User: What does this starting nanobody look like on its target, a thioredoxin from Eubacteriales?

Target: MAERIHAGDFDSKVLADGTFALVDFYSDSCVPCKRMSPVLAELEESYAGKLYVGKVNIAYEPELVEKYEVSSAPTLVFFKDGKEIQRLTGVQKKADLEKFISENV

Nanobody: QVQLQESGGGLVQAGGSLRLSCAASRSTFGIVEVNWYRQPPGMQRELVATITNDGDIDYADSVKGRFTISRDRARNTVYLQMNSLKPEDTGVYYCNAEEDSENGDEEYLYWGQGTQVTVSS

Here is the predicted structure of the unmutated complex.
Amino acid sequence: MAERIHAGDFDSKVLADGTFALVDFYSDSCVPCKRMSPVLAELEESYAGKLYVGKVNIAYEPELVEKYEVSSAPTLVFFKDGKEIQRLTGVQKKADLEKFISENV
Amino acid sequence: QVQLQESGGGLVQAGGSLRLSCAASRSTFGIVEVNWYRQPPGMQRELVATITNDGDIDYADSVKGRFTISRDRARNTVYLQMNSLKPEDTGVYYCNAEEDSENGDEEYLYWGQGTQVTVSS
């Protein structure tokens, strides 16, 4: 299960040099967000040690929502070596995410 | 784009009542859920009440029986009636609306600026 990240630990977990991360910006009431949970769990298992998978609850992390300008959910953001490298909004198919992941591992 | 504006906050004595309004800038046909959150001084934001497009309603345990959420679709407004107010209800109250995208794969998120509620003993 993807680790819940808060504003206070985001930089160290997501933006560290040498880190490849996928962050799911979600809310508890977001119905389409629920469809991403099993996909993210599978990716976390498949890419353990190669990809950090985390999640941010947008209702409770206004600083991160503002910083990353998140205006819809789910919003999936890839970070590599401390920089945003790709952003996808809405529900994503596992195969589409895996194609991008394979190009960056 | 929907803009949300809260109003109705203010200073009230413990045991008193306030009604908050969350007015939307246009028709809310696509809005599937409206939520009230509050942020007490020095604390994290917490969910207070929810009303869905289907009319399902939920409340935080701390406000059940004292707060009532309702909606007036003709005025594009959601209300939070707050009765039997306590000092611990003090905080900034924010409304939030969620709107389904056309294809159903995401929800657009709208927040108001907040309205201050202060309950004195």
């Amino acid at each position: 299960m993807a680790e819940r990240i808060h504003a206070g630990d985001f930089d160290s977990k997501v933006l560290a040099d040498g880190t490849f991360a996928l962050v799911d910006f979600y809310s508890d009431s977001c119905v389409p967000c629920k469809r991403m949970s099993p996909v993210l769990a599978e990716l976390e298992e498949s890419y353990a040690g190669k990809l950090y998978v985390g999640k941010v609850n947008i209702a409770y992390e206004p600083e991160l929502v503002e910083k990353y300008e998140v205006s819809s959910a789910p919003t999936l953001v890839f970070f590599k070596d401390g920089k945003e490298i790709q952003r996808l909004t809405g529900v994503q198919k596992k195969a589409d995410l895996e194609k991008f992941i394979s190009e960056n591992v | 784009q929907v803009q949300l504006q809260e109003s109705g906050g203010g200073l009230v004595q413990a045991g008193g009542s306030l009604r908050l309004s969350c007015a939307a800038s246009r028709s809310t046909f696509g809005i599937v859920e409206v939520n009230w959150y509050r942020q007490p001084p020095g604390m994290q934001r917490e969910l207070v009440a929810t009303i869905t497009n289907d009319g399902d309603i939920d409340y935080a345990d701390s406000v059940k029986g004292r707060f009532t959420i309702s909606r007036d679709r003709a005025r594009n407004t959601v209300y939070l009636q707050m009765n039997s107010l306590k000092p611990e209800d003090t905080g900034v109250y924010y409304c939030n609306a969620e709107e389904d995208s056309e294809n159903g794969d995401e929800e657009y998120l709208y927040w108001g600026q907040g309205t201050q509620v202060t309950v004195s003993s």

Advisor: All structures and binding effects here are computed predictions, not measurements. Numbering is sequential along each chain, with no antibody scheme.

The binder's CDR3 loop makes most of the contacts, pairing its backbone with target Ser71, Ala73 and Val91. Binder Glu33, in CDR1, hydrogen-bonds to target Ser29, while framework Tyr37 and Trp111 rest against target Ala59. Each candidate is compared with the reference, the best design so far. Mutated residues are always the binder's, and their contact partners the target's.

User: What about Asp105Leu, Glu106Asp and Leu109Arg in CDR3? Asp105 salt-bridges Arg35 and touches Val91, Glu106 hydrogen-bonds to Ser72, and Leu109 lies against Ile58, Ser71 and Ser72.

Advisor: The calculation strongly disfavors this candidate and finds no reliable pose. A charged arginine may suit Leu109's partly hydrophobic site poorly, but the mutations cannot be separated.

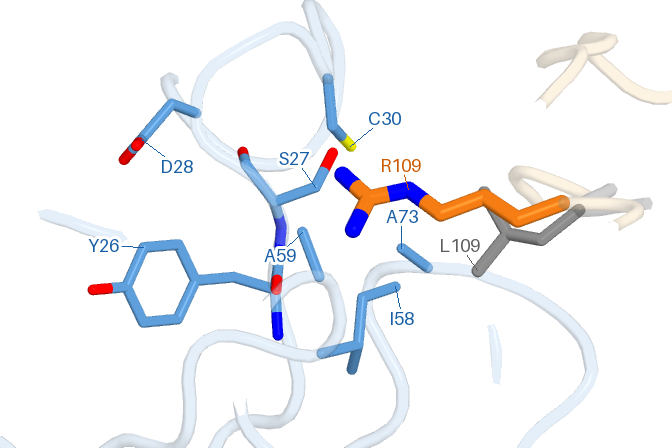
Leu109Arg laid onto the earlier pose near target Cys30, Ile58 and Ala73, with the old side chain gray, the new one orange and target residues blue. In every panel, a dashed line is a polar contact in that particular model; the text counts only contacts that most of the models share.

User: And Asp105Leu with Leu109Thr, replacing the same Arg35 and Ile58 partners?

Advisor: The pair is predicted to be harmful, again without a dependable pose. Threonine may be too small and polar to replace leucine.

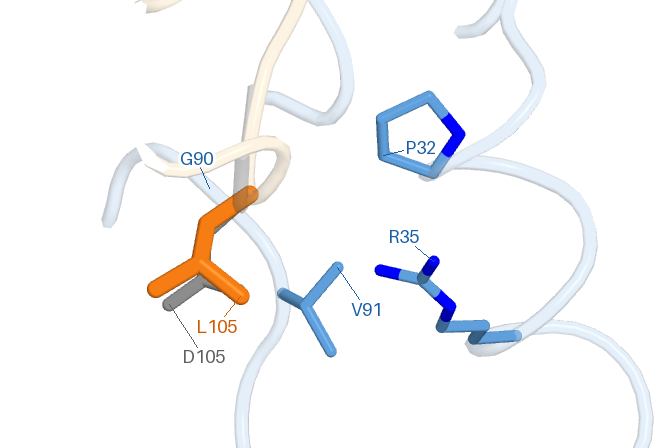
Asp105Leu with target Pro32, Arg35, Gly90 and Val91.

User: Glu106 bonds to Ser72 and lies along Thr89 and Gly90. What does Glu106Tyr do?

Advisor: It is predicted to be harmless, with no gain, so the reference stays. Tyrosine only grazes that surface, suggesting that the Ser72 bond is dispensable.

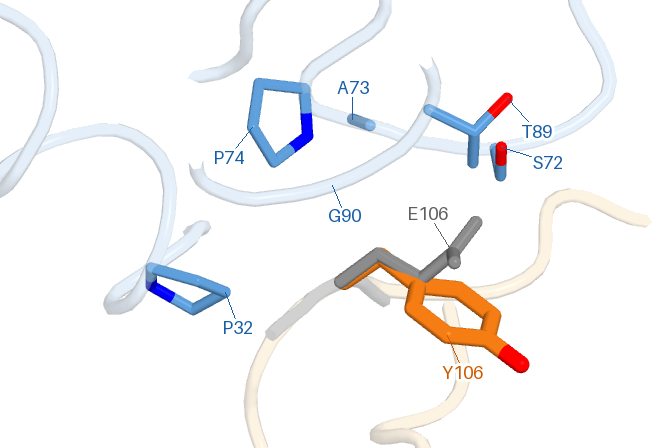
Glu106Tyr with target Ser72, Pro74, Thr89 and Gly90.

User: How does Glu98Tyr fare, given that this CDR3 glutamate hydrogen-bonds to Ser29?

Advisor: It is strongly favored and becomes the reference. Tyrosine settles against Ser27 and Ile58, and binder Trp111 picks up Pro62, though binder Glu107 leaves Pro32. The ring probably covers this partly nonpolar patch better than a carboxylate, which is costly to remove from water.

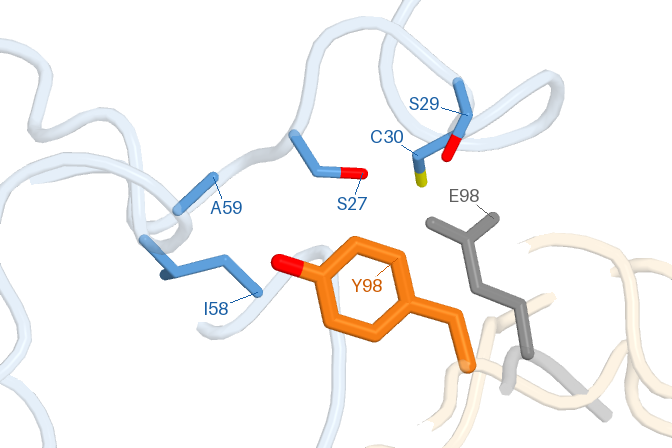
Glu98Tyr with target Ser27, Ser29, Ile58 and Ala59.

User: Now Glu106 contacts Ser72 and Gly90, while Glu107 bonds to Ser27, touches Cys30 and pairs with Ala73's backbone. What about Glu106His plus Glu107Val?

Advisor: Together they are predicted to be helpful, and both carry forward. Histidine hydrogen-bonds to Thr89 and Gly90's backbone. Valine keeps the backbone pairing and covers Cys30 and Pro32, a nonpolar surface that plausibly suits it. Binder Asp58 also gains a bond to Tyr60. Neither mutation can take sole credit.

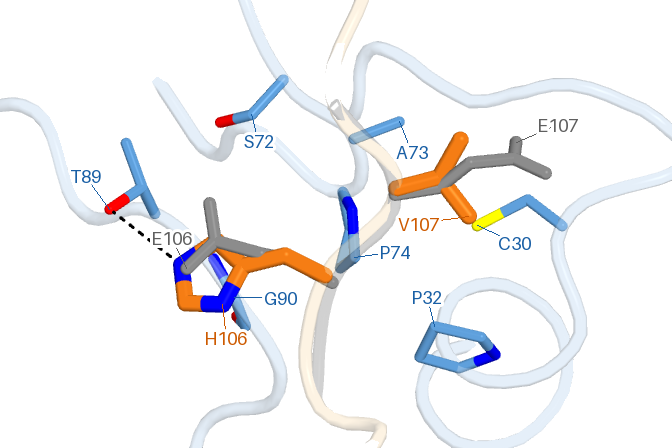
Glu107Val and Glu106His with target Cys30, Pro32, Ala73, Thr89 and Gly90.

User: Glu33 touches Ser29 and hydrogen-bonds to it. What happens with Glu33Leu?

Advisor: That is predicted to be very harmful. Leucine still touches Ser29 but cannot bond to its hydroxyl. Binder Tyr37 loses its bond to Ala59 and contact with Pro62, and binder Leu47 leaves Tyr60, so the glutamate may help position the framework.

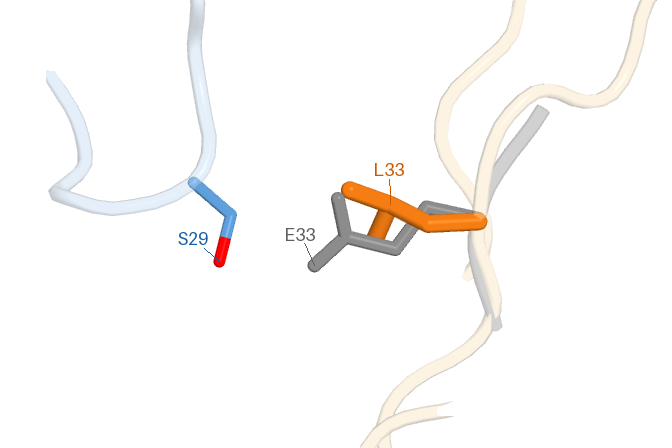
Glu33Leu beside target Ser29, with the old binder laid onto the new pose.

User: What about Asp105Leu alone, where aspartate meets Arg35 and Val91?

Advisor: The calculation is indifferent, and the reference stands. The salt bridge disappears, but leucine keeps the packing and backbone bond with Val91. The bridge seems expendable, which casts suspicion on the accompanying mutations in the earlier Asp105Leu candidates.

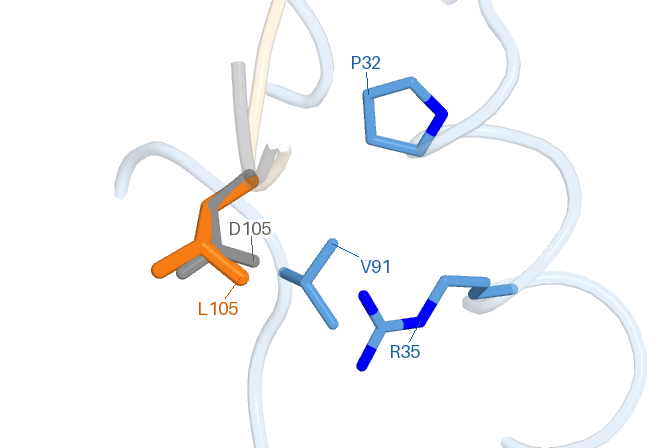
Asp105Leu with target Pro32, Arg35 and Val91.

User: Asn35 in CDR1 brushes Ala59, and Gly104 in CDR3 bonds through its backbone to Arg35. How do Asn35Ser and Gly104Glu do?

Advisor: They are heavily disfavored. Serine makes no lasting contact, and glutamate merely keeps the backbone bond. Binder Tyr37 loses Pro62 and binder Asp58 loses Tyr60, hinting at a shifted fit, but the responsible mutation is unclear.

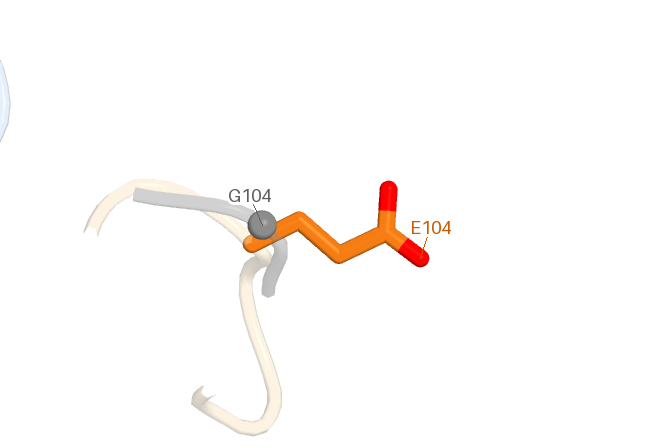
Gly104Glu, with no target residue close enough to draw.

User: And Asp58Glu with Asp105Ser? Binder Asp58, in CDR2, bonds to Tyr60, while Asp105 meets Arg35 and Val91.

Advisor: This candidate is predicted to be neutral and is not kept. Glutamate preserves the Tyr60 bond, and serine retains only the backbone bond to Val91, apparently enough at this position.

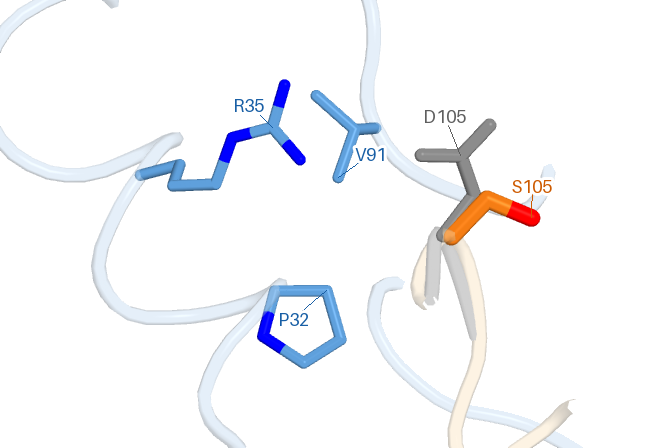
Asp105Ser with target Pro32, Arg35 and Val91.

User: Asp54 in CDR2 has no persistent target contact. Does Asp54Gly matter?

Advisor: It is predicted to be harmless but no better, leaving the reference unchanged. Glycine also makes no lasting contact, as expected away from the interface.

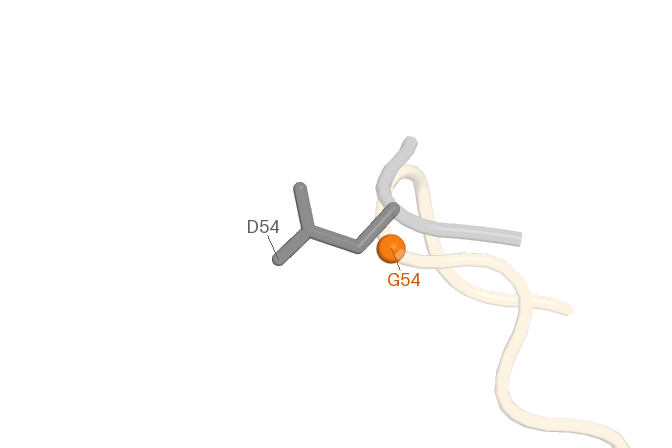
Asp54Gly, with no target residue within drawing range.

User: What of Glu33Lys and Asp58Asn, whose original residues bond to Ser29 and Tyr60 respectively?

Advisor: The calculation disfavors them by a wide margin. Lysine still bonds to Ser29, but asparagine loses Tyr60, and binder Tyr98 loses Ile58 and its bond to Ala59. A hydrogen bond alone may not suffice at position 33, where charge or shape could matter, though Asp58Asn confounds the comparison.

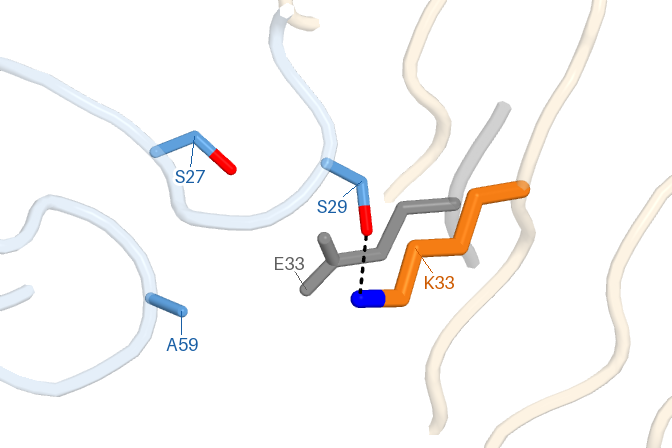
Glu33Lys with target Ser27, Ser29 and Ala59.

User: Asn35 skims Ala59, while Tyr98 contacts Ser27 and Ile58 and bonds to Ala59's backbone. How about Asn35Trp with Tyr98Phe?

Advisor: A large loss in binding is predicted. Tryptophan reaches Ser27, Ile58 and Ala59, while phenylalanine keeps only Ile58 and has no hydroxyl for bonding. The bulky tryptophan may crowd its neighbor, or the missing hydroxyl may be the cause.

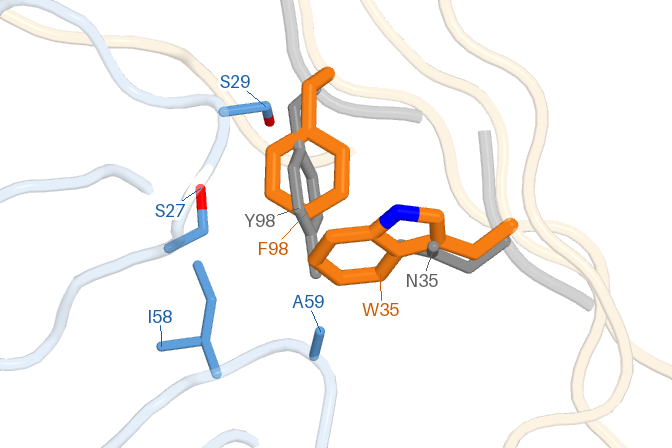
Tyr98Phe and Asn35Trp with target Ser27, Ile58 and Ala59.

User: What about Asp105Leu, His106Leu and Leu109Ile? The old residues meet Arg35 and Val91, Thr89 and Gly90, and Ile58, Ser71 and Ser72, respectively.

Advisor: The calculation favors the set, which becomes the reference. Leu105 holds Val91 without the salt bridge, and Leu106 touches Gly90 without histidine's hydrogen bonds. Ile109 keeps leucine's contacts and adds Val70, while binder Val107 gains packing with Ala73. Closer hydrophobic fit is a plausible reason. Asp105Leu was neutral alone, which points toward the other mutations or the combination.

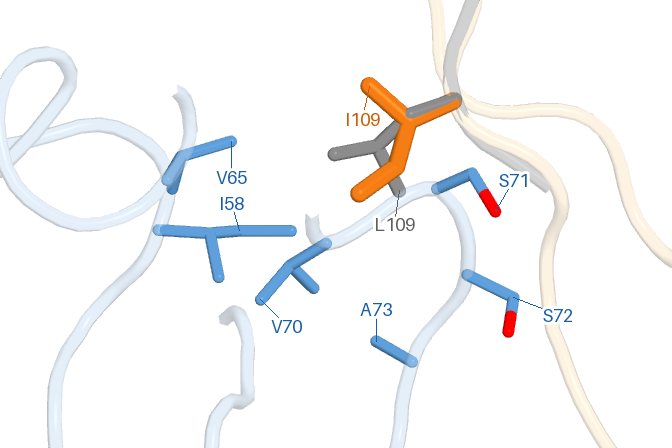
Leu109Ile with target Ile58, Val70, Ser71 and Ser72.

User: Asp58 bonds to Tyr60, and Gly104 now just brushes Pro32 and Arg35. What do Asp58Tyr and Gly104Ala do?

Advisor: They are predicted to be harmless, without displacing the reference. Tyrosine makes only glancing contact with Tyr60, and alanine stays as peripheral as glycine. The Tyr60 bond therefore looks optional.

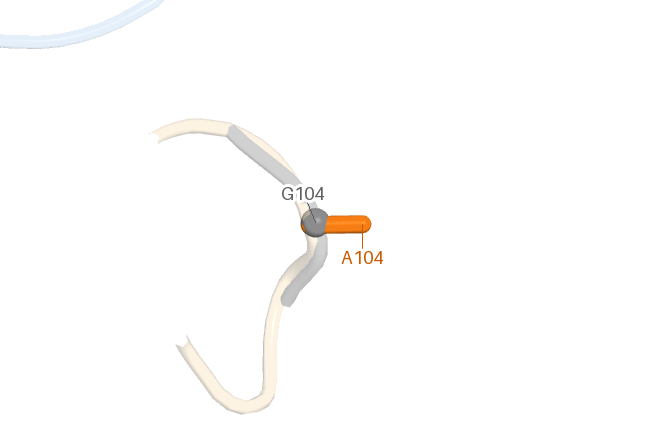
Gly104Ala, with no target residue near enough to show.

User: And Asp58Phe, Val107Arg and Ile109Ser? Besides Asp58's bond to Tyr60, Val107 covers Cys30, Pro32 and Ala73, and Ile109 sits against Ile58 and Val70 through Ser72.

Advisor: This is predicted to be severely harmful, and no trustworthy pose emerges. Since an aromatic residue was tolerated at binder position 58, the likelier cause is putting charged or polar groups into the hydrophobic CDR3 contacts.

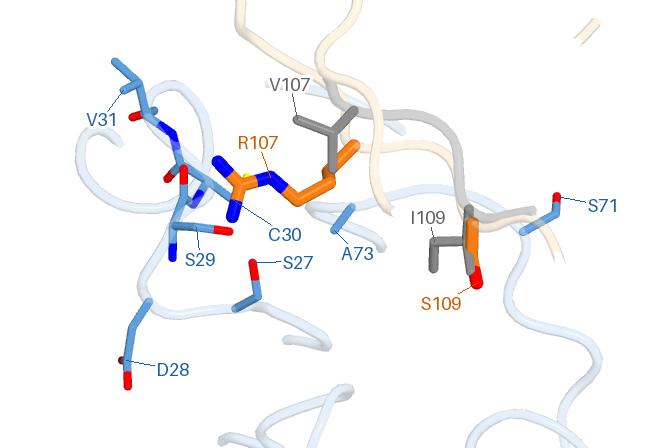
Val107Arg and Ile109Ser laid onto the earlier pose near target Cys30, Ser71 and Ala73.

User: Tyr98 engages Ser27, Ile58 and Ala59, and Leu106 touches Gly90. How do Tyr98Gly and Leu106Phe compare?

Advisor: They are disfavored by the calculation. Phenylalanine keeps the Gly90 contact, but glycine loses tyrosine's contacts, and binder Ile109 slips from Val70. Removing the ring at position 98 is probably the main cost.

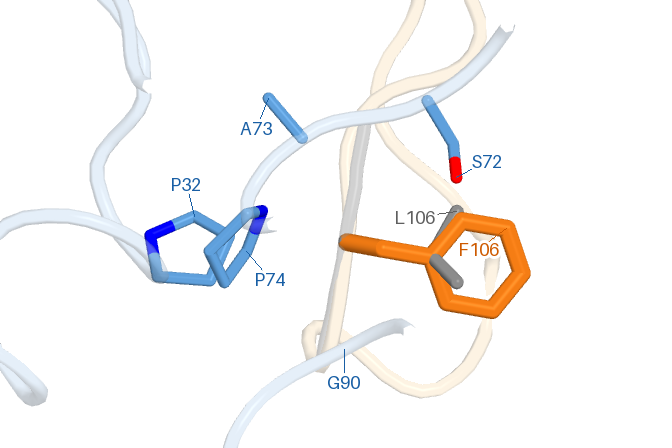
Leu106Phe with target Pro32, Pro74 and Gly90.

User: Which design comes out best, and what does this target want?

Advisor: The best carries Glu98Tyr, Asp105Leu, Glu106Leu, Glu107Val and Leu109Ile. It is strongly favored over the start, with a confidently modelled interface.

Final design: QVQLQESGGGLVQAGGSLRLSCAASRSTFGIVEVNWYRQPPGMQRELVATITNDGDIDYADSVKGRFTISRDRARNTVYLQMNSLKPEDTGVYYCNAYEDSENGLLVYIYWGQGTQVTVSS

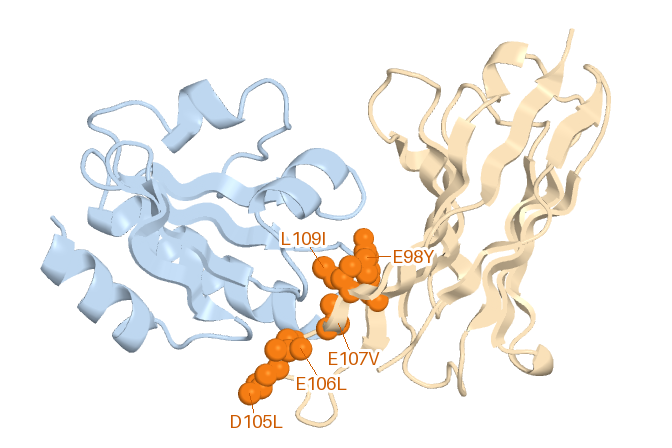
The final complex, with the target pale blue, the binder pale orange and side chains that differ from the start as orange spheres.

The predictions favor a less acidic, more hydrophobic CDR3 that keeps its backbone bonds to target Ser71, Ala73 and Val91. They favor tyrosine at binder position 98, against target Ser27, Ile58 and Ala59, and glutamate at 33, facing target Ser29. Branched nonpolar side chains suit binder 107, over target Cys30 and Pro32, and binder 109, beside target Ile58 and Val70, though both came in combinations. Binder Tyr37, Gln44, Arg45 and Leu47 add framework contacts along target Ala59 to Glu63.

Binder positions 54, 58, 105 and 106 appear more tolerant, and the salt bridge to target Arg35 looks unnecessary. The predictions argue against replacing binder Glu33 or Tyr98. Less certainly, since these mutations were never isolated, they also discourage changing binder Asn35, placing glutamate at 104 or arginine at 107, and using charged or small polar residues at 109.